An arginine on a helix, next to a patch of leucines and alanines, marks the site where this antibody Fv meets its target, a Streptomyces peptidoglycan hydrolase-like protein with a peptidoglycan-binding domain. All structures and binding changes here are computed, and none has been checked by measurement.

Target sequence: MLRRGDTGPEVTELQLRLRQLNLYGDRIDGTYTRPVEDAVRAYQLARGILTDPLGEYGPATRKTLESETRKP

Starting design: VH: EVQLVQSGAEVKKPGESLKISCKGSGYTFTSYEIGWVRQMPGKGLEWMGIINPGYSNTRYSPSFQGQVTISADKSITTAYLQWSSLKASDTAMYYCARNDFTLTTQKLALWGQGTLVTVSS VL: DIVMTQTPLSSPVTLGQPASISCRSSQSLLLGGRINLLSWLQQRPGQPPRLLIYEASNRVSGVPDRFSGSGAGTDFTLKISRVEAEDVGVYYCMQLFDVPHTFGGGTKVEIK

Structure prediction before any mutation:
Amino acid sequence: MLRRGDTGPEVTELQLRLRQLNLYGDRIDGTYTRPVEDAVRAYQLARGILTDPLGEYGPATRKTLESETRKP
Amino acid sequence: EVQLVQSGAEVKKPGESLKISCKGSGYTFTSYEIGWVRQMPGKGLEWMGIINPGYSNTRYSPSFQGQVTISADKSITTAYLQWSSLKASDTAMYYCARNDFTLTTQKLALWGQGTLVTVSS
Amino acid sequence: DIVMTQTPLSSPVTLGQPASISCRSSQSLLLGGRINLLSWLQQRPGQPPRLLIYEASNRVSGVPDRFSGSGAGTDFTLKISRVEAEDVGVYYCMQLFDVPHTFGGGTKVEIK
């Protein structure tokens, strides 16, 4: 589970995967910022992911995102 | 033909229960979300919530959480909006609308015809 | 909740003349630096709403080209280049950036 304020290599991977879908266009810096939160929320709404908190990168969101993006 | 057909108008009294329906046809029902929108008489539009019929998962607007129940029966391609105890303030037109699961956001591009609910003593 | 403010409330227009409707959001609707999550809906008298414009400026298939959307971030405009009798109704902007999704208060377009 990743959320606003988290940092690290998992956030870097998230940013890169969101960029592949054109949902994230800011720095790839491993920081879960408002642009990352907005992108995760938009992805969840576009894919009908209702089981994770909006804007937080949970197990359902991760599973769906990883299934349609390449590992960076 | 791809369409959403809603149940007919309802005239109810305060305290009565009600379940209105939205039947989708001409498409794969579980591949789209169904959203509900309220329009009070002479007023604008209000987003109430959505259901993913494939998983029966729902999300409510905070204003409607606990006030209504959104459900679906995928075997008959139908979504529902339900009240356990109607109030006069529930008098409104209720629309269902379809959302796709694409990253492009043509949300609410297909609408039902509306169901008028009148609650009065 | 994201507040959507629409102006004017009413727009009486002579047939064949242009109409312009403004919508402002309480925060930016711009996703990823390029996608404005703003839609325009038309509701003719006695009918359900109809999606006209998505992502601020894209017309839905079958919507006449006299309808155009523009703007970005917090400020958006719907224009009708030459109003026809069938354009009478209420127009709503709607944000899709966050839940609950919210609508502007509506703009009634009518023939004077």

Numbering is sequential along each chain. Antibody residues carry VH or VL, and residues without that prefix belong to the target. At the start, VL Asp98 forms a salt bridge with Arg41, the VL loops cover Asp38, Ala42 and Leu45, and VH meets the helix end and the following loop, around Arg47, Gly48 and Leu50. Each round is compared with the working design, the best so far, and only improvements are carried forward.

What is the expected affinity change for VH Y55D/VL V99Y? A large increase, and both substitutions enter the working design. In CDR-L3, the valine touched Leu45 and Leu54, while the tyrosine lies against Leu50 and Leu54. The pose shifts: VH Ile50 meets Leu50, VH Asn57 moves to Thr51, and VH Arg59 trades its packing for a hydrogen bond to the Leu50 backbone. VH position 55 has no steady contact before or after. The larger side chain may suit the leucine patch, but neither substitution can be credited alone.

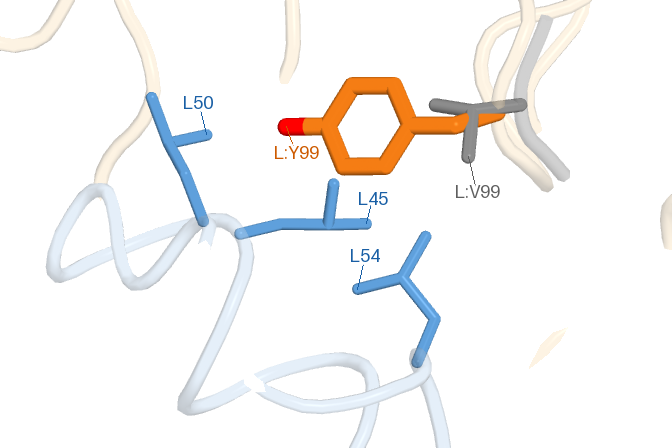
VL V99Y near Leu45, Leu50 and Leu54, with the old binder laid onto the new pose; the old side chain is gray, the new one orange and target residues blue. Here and below, any dashes link polar atoms that lie close in one sampled model; the discussion ignores those that don't recur across predictions.

Does predicted binding go up, down or stay flat with VH L108V? Up, and the valine is kept. Neither side chain at this CDR-H3 position makes a steady target contact, so contacts do not explain the gain. The smaller, beta-branched residue might influence how the loop sits.

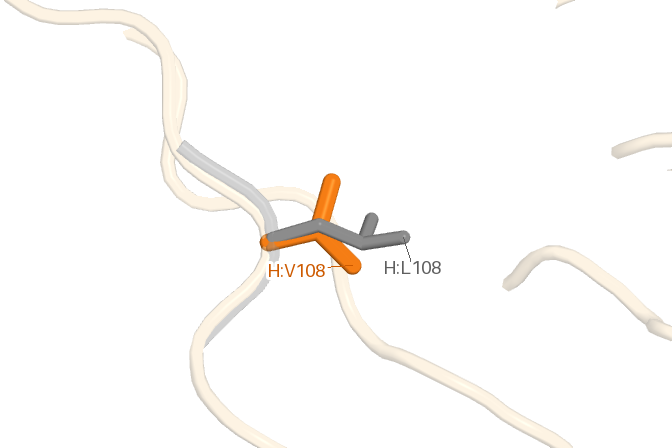
VH L108V, with no target residue close enough to be drawn.

What is the call on VH R59W/VL D98V: keep, cut or indifferent? Cut; predicted binding worsens greatly. VH Arg59 in CDR-H2 hydrogen-bonded to the backbone of Leu50 and Asp52, whereas tryptophan only grazes Leu50. In CDR-L3, valine cannot replace the aspartate's salt bridge to Arg41. Either polar loss, or the bulk of tryptophan, could be responsible.

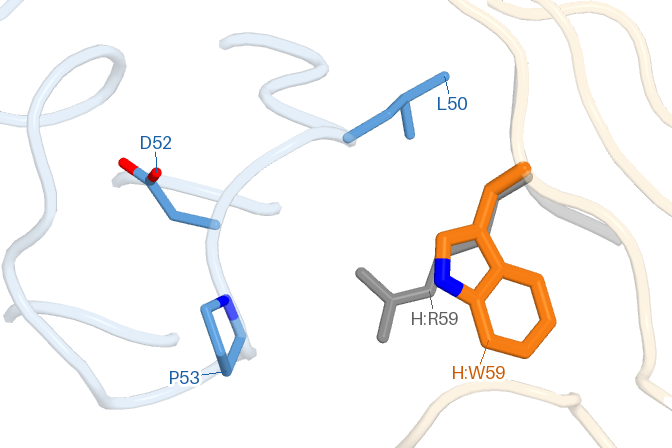
VH R59W near Leu50, Asp52 and Pro53.

How should VH L103A/VL D98I rank against the working design? Far below it in predicted binding. VH Leu103 in CDR-H3 rested on Leu23, Ala46 and Arg47, and VL Asp98 paired with Arg41. The variant cannot be placed reliably on the target, so its contacts are unknown. Removing both a hydrophobic contact and a charge pair is a plausible cause.

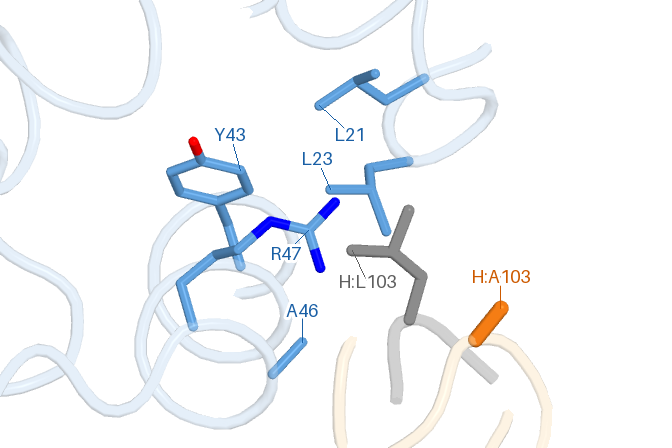
VH L103A laid onto the earlier design's pose, near Leu21, Leu23, Tyr43, Ala46 and Arg47.

Does VL G32H leave predicted binding unchanged? Yes, essentially, so glycine stays. This CDR-L1 position keeps its backbone hydrogen bond to Asp38, and histidine adds packing against Asp38 and Ala39. The cost of partly burying a polar ring may cancel the added contact.

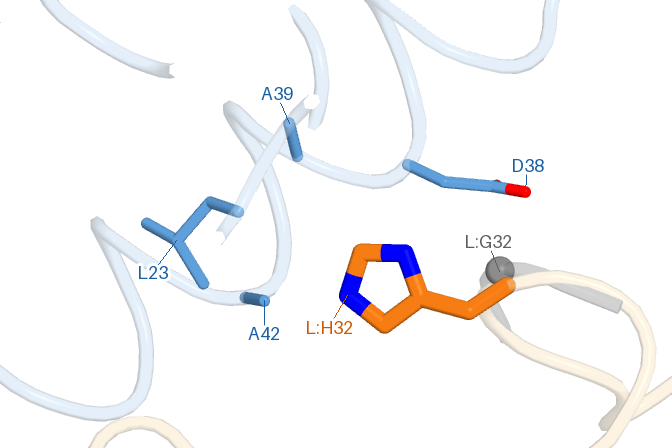
VL G32H near Leu23, Asp38, Ala39 and Ala42.

Would the antibody bind better or worse after VL Y99L? Far worse, by prediction. Leucine retains Leu54 but touches Leu45 in place of Leu50. Elsewhere, VH Glu33 loses its hydrogen bond to the Gly48 backbone and VH Leu103 slides from Leu23 and Ala46 toward Leu21, while VH Arg59 and VL Phe97 gain some packing. Leucine's shape may seat the whole interface less favorably.

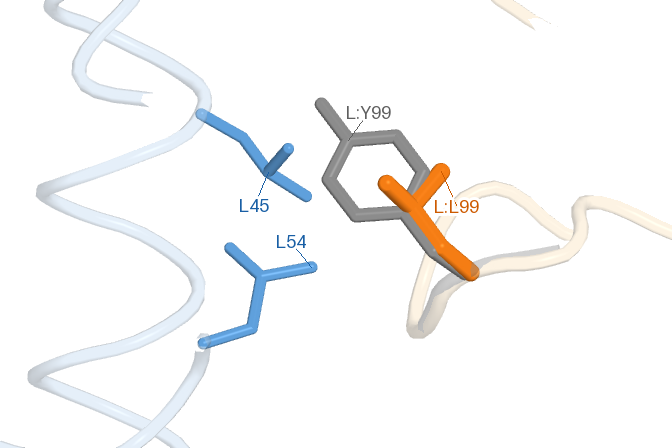
VL Y99L near Leu45 and Leu54, with the old binder laid onto the new pose.

What change in affinity is expected from VH Q106F/VL G32L? An increase, and both join the working design. The CDR-H3 glutamine had no steady contact, whereas phenylalanine rests on Ala42 and Leu45. VL Leu32 preserves the backbone bond to Asp38 and adds packing on Asp38, Ala39 and Ala42. VH Glu33 loses its bond to Gly48. Covering the helix's small alanines with nonpolar side chains probably helps, though each substitution's share is unknown.

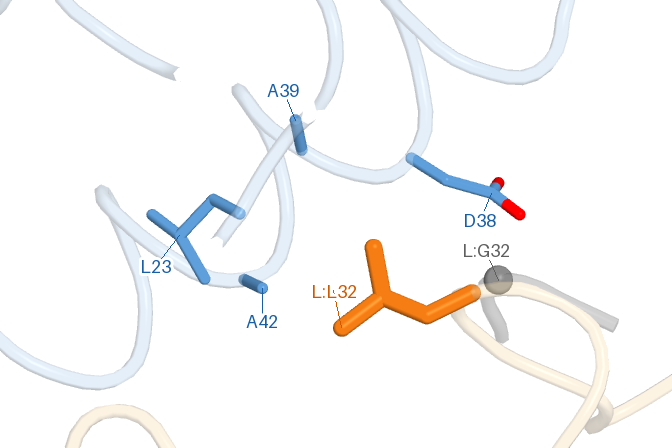
VL G32L near Leu23, Asp38, Ala39 and Ala42.

Up, down or flat: how does VH N52Y/VL Y99I affect modelled binding? Flat. In CDR-H2, tyrosine replaces the asparagine's hydrogen bond to the Gly48 backbone with packing. VL Tyr99 now touches Leu45, Leu50 and Leu54, and isoleucine keeps only Leu54. VH Arg59 gives up its bond to Asp52 but settles against Leu50, which may partly compensate.

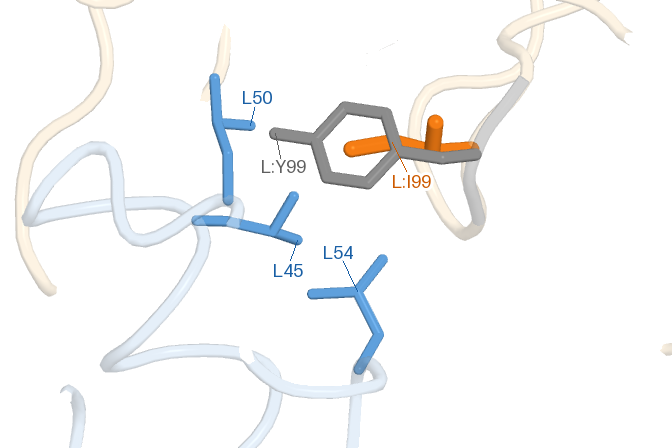
VL Y99I near Leu45, Leu50 and Leu54.

Keep, cut or indifferent for VH E33P/VL F97W? Indifferent; predicted binding is about the same. The CDR-H1 glutamate lay against Gly48, which proline hardly reaches, and VH Arg59 loses its bond to Asp52. In CDR-L3, tryptophan reproduces both the packing and the backbone hydrogen bond that phenylalanine made with Arg41, suggesting that either ring can serve.

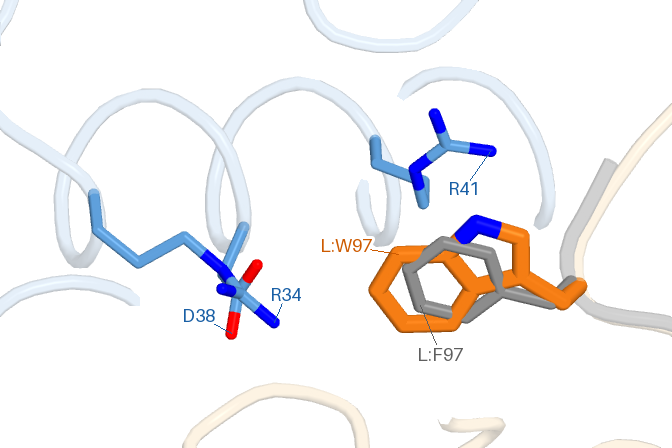
VL F97W near the target's Arg34, Asp38 and Arg41.

Where does VL L32K/F97E rank against the working design? Below it in computed binding. Lysine holds on to Asp38 and reaches Leu23, but leaves Ala39 and Ala42. Glutamate keeps the contacts with Arg41 and adds a salt bridge. The extra charge pair apparently does not repay the loss of two hydrophobic side chains beside the helix.

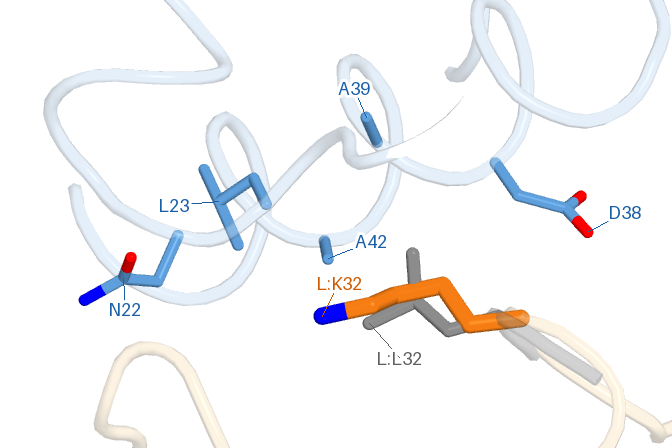
VL L32K near Asn22, Leu23, Asp38, Ala39 and Ala42.

Is predicted binding unchanged by VH N57H/R59S? Yes, roughly. Histidine touches Thr51 as asparagine did, while serine loses the arginine's hydrogen bonds to the backbone of Leu50 and Asp52. Those bonds therefore look dispensable, so the earlier drop with VH R59W/VL D98V more likely came from tryptophan's bulk or the lost salt bridge.

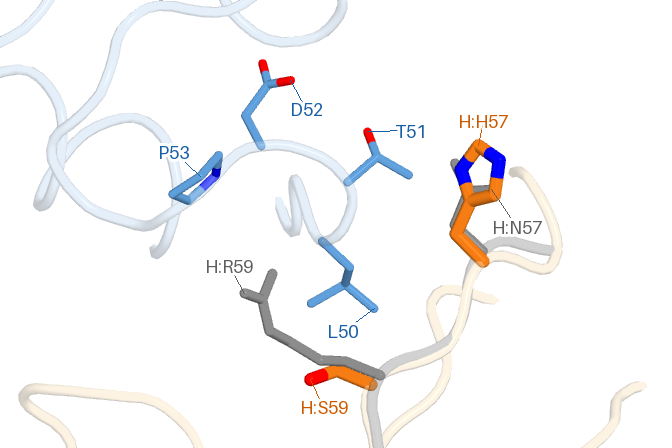
VH N57H/R59S near Leu50, Thr51, Asp52 and Pro53.

Would binding be better or worse with VH T102D? Neither; it is predicted to be similar. Threonine and aspartate both just brush Ala46, so this CDR-H3 position seems peripheral enough to accept a charge. Nearby, VH Phe106 gains Ala46 and VH Leu103 loses Leu23.

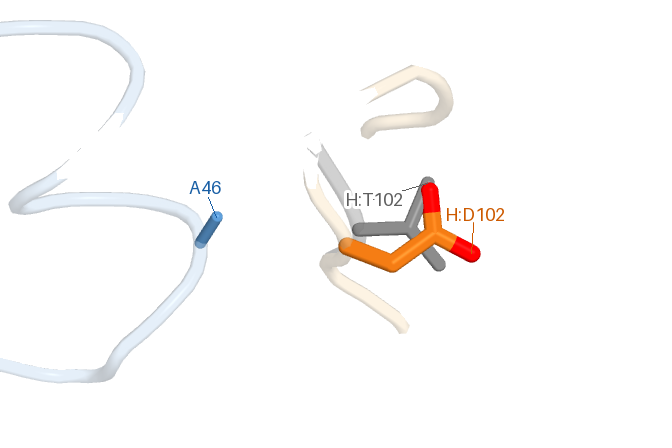
VH T102D near Ala46.

What is the expected affinity change for VH N57M? None to speak of. Methionine lies against Thr51 just as asparagine did. Its longer, less polar side chain finds no new partner, suggesting that this CDR-H2 contact depends little on chemistry.

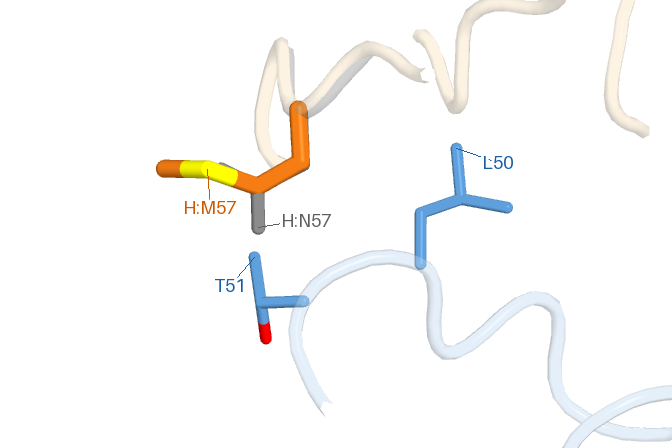
VH N57M near Leu50 and Thr51.

Is modelled binding up, down or flat after VH F106N/VL Y99S? Down, by a large margin. Asparagine only skims Leu45, where phenylalanine covered Ala42 and Leu45. Serine scarcely reaches Leu54, where tyrosine spanned three leucines. VH Arg59 picks up Leu50, but two small polar residues probably leave too much of the hydrophobic patch uncovered.

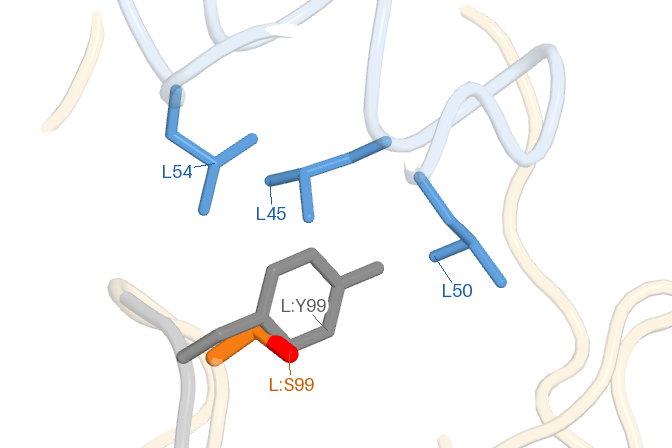
VL Y99S near Leu45, Leu50 and Leu54.

Is VH N57V/T102S one to keep, cut or treat with indifference? Indifference, since computed binding is flat. Valine retains Thr51 and adds Leu50, while serine, like threonine, only grazes Ala46. Leu50 already has partners in VH Ile50 and VL Tyr99, so another may add little.

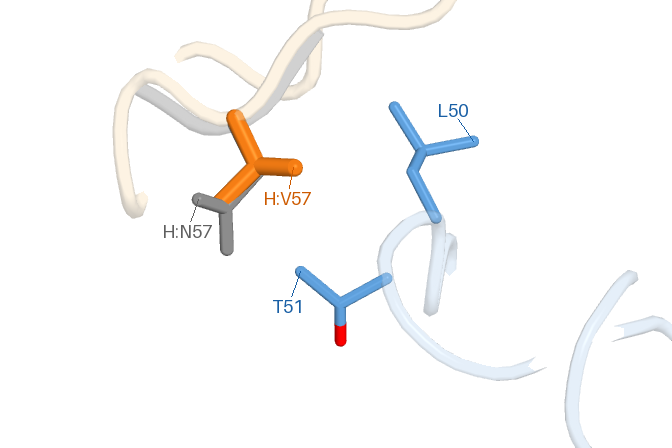
VH N57V near Leu50 and Thr51.

How does VH I51T/VL L37Y rank beside the working design? Lower in predicted binding. VH position 51 remains at the fringe of Leu50, while the CDR-L1 tyrosine presses on Leu45, which leucine hardly touched. VH Phe106 loses Ala42 and VH Leu103 moves from Leu23 to Leu21, although VH Glu33 regains its bond to Gly48 and VH Phe101 meets Ala46. Tyrosine may crowd CDR-H3, or threonine may support CDR-H2 less well; the contacts do not settle it.

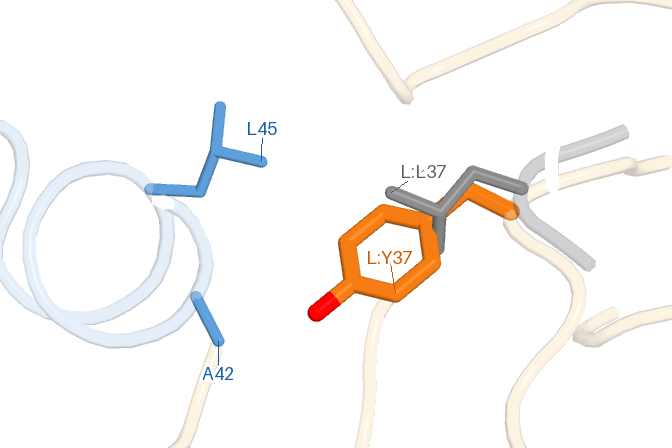
VL L37Y near Ala42 and Leu45.

Does VH L103Y leave computed binding unchanged? Yes, more or less. Tyrosine keeps the leucine's contacts with Leu23, Tyr43, Ala46 and Arg47, adding Leu21 and a hydrogen bond to Arg47. The VL Leu30 backbone also bonds to the target's Arg34. However, VH Phe106 loses Ala42 and VL Leu32 loses Ala39, so gains and losses may balance.

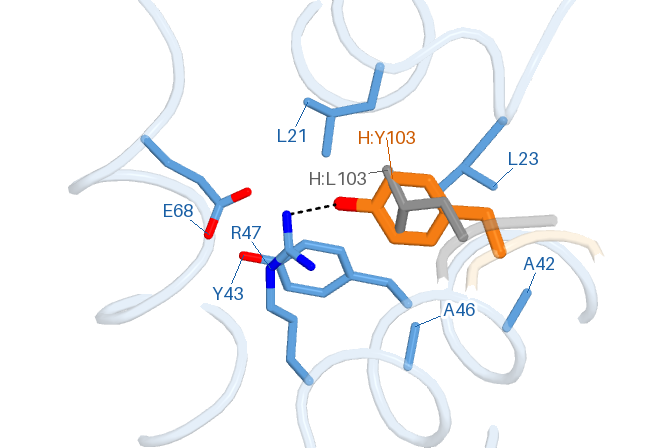
VH L103Y near Leu21, Leu23, Tyr43, Ala46 and Arg47.

Would the antibody bind better or worse after VL Y99I alone? Neither; binding is expected to be similar. Isoleucine keeps Leu54 and gives up Leu45 and Leu50, while VH Arg59 again exchanges its Asp52 bond for packing on Leu50. A ring is evidently not required here. The contacts do not explain why leucine fared so much worse, though it was tried in an earlier working design.

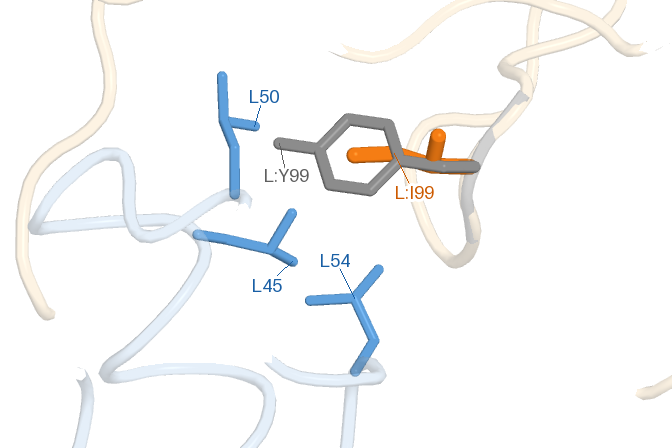
VL Y99I as a single substitution, near Leu45, Leu50 and Leu54.

The best design overall comes from the seventh round and carries VH Y55D/Q106F/L108V and VL G32L/V99Y. It is predicted to bind far better than the start, with a confidently modelled interface.

Final design: VH: EVQLVQSGAEVKKPGESLKISCKGSGYTFTSYEIGWVRQMPGKGLEWMGIINPGDSNTRYSPSFQGQVTISADKSITTAYLQWSSLKASDTAMYYCARNDFTLTTFKVALWGQGTLVTVSS VL: DIVMTQTPLSSPVTLGQPASISCRSSQSLLLLGRINLLSWLQQRPGQPPRLLIYEASNRVSGVPDRFSGSGAGTDFTLKISRVEAEDVGVYYCMQLFDYPHTFGGGTKVEIK

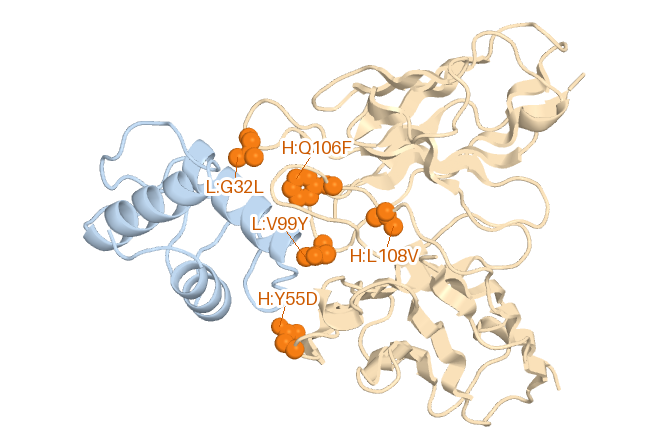
The final complex, with the target pale blue, the binder pale orange and side chains that differ from the start as orange spheres.

For this target, the predictions favor nonpolar cover over the helix and neighboring leucines: VL Leu32 on Ala39 and Ala42, VH Phe106 on Ala42 and Leu45, and leucine or tyrosine at VH 103 against Leu23, Tyr43, Ala46 and Arg47. VL 99 does well with tyrosine or isoleucine by Leu54. At Arg41 they favor an aromatic residue at VL 97 and aspartate at VL 98, although neither position was changed alone. Away from the contacts, valine is preferred to leucine at VH 108, while VH 57 and VH 102 at the rim accept varied side chains.

The predictions argue against leucine at VL 99. On the evidence of paired substitutions, they also disfavor replacing VL Asp98 with a hydrophobic residue, putting small or charged side chains in place of the main nonpolar contacts, and combining threonine at VH 51 with tyrosine at VL 37. Extra contacts alone often bring no predicted gain, and the favored designs keep the hydrophobic patch covered and Arg41 paired.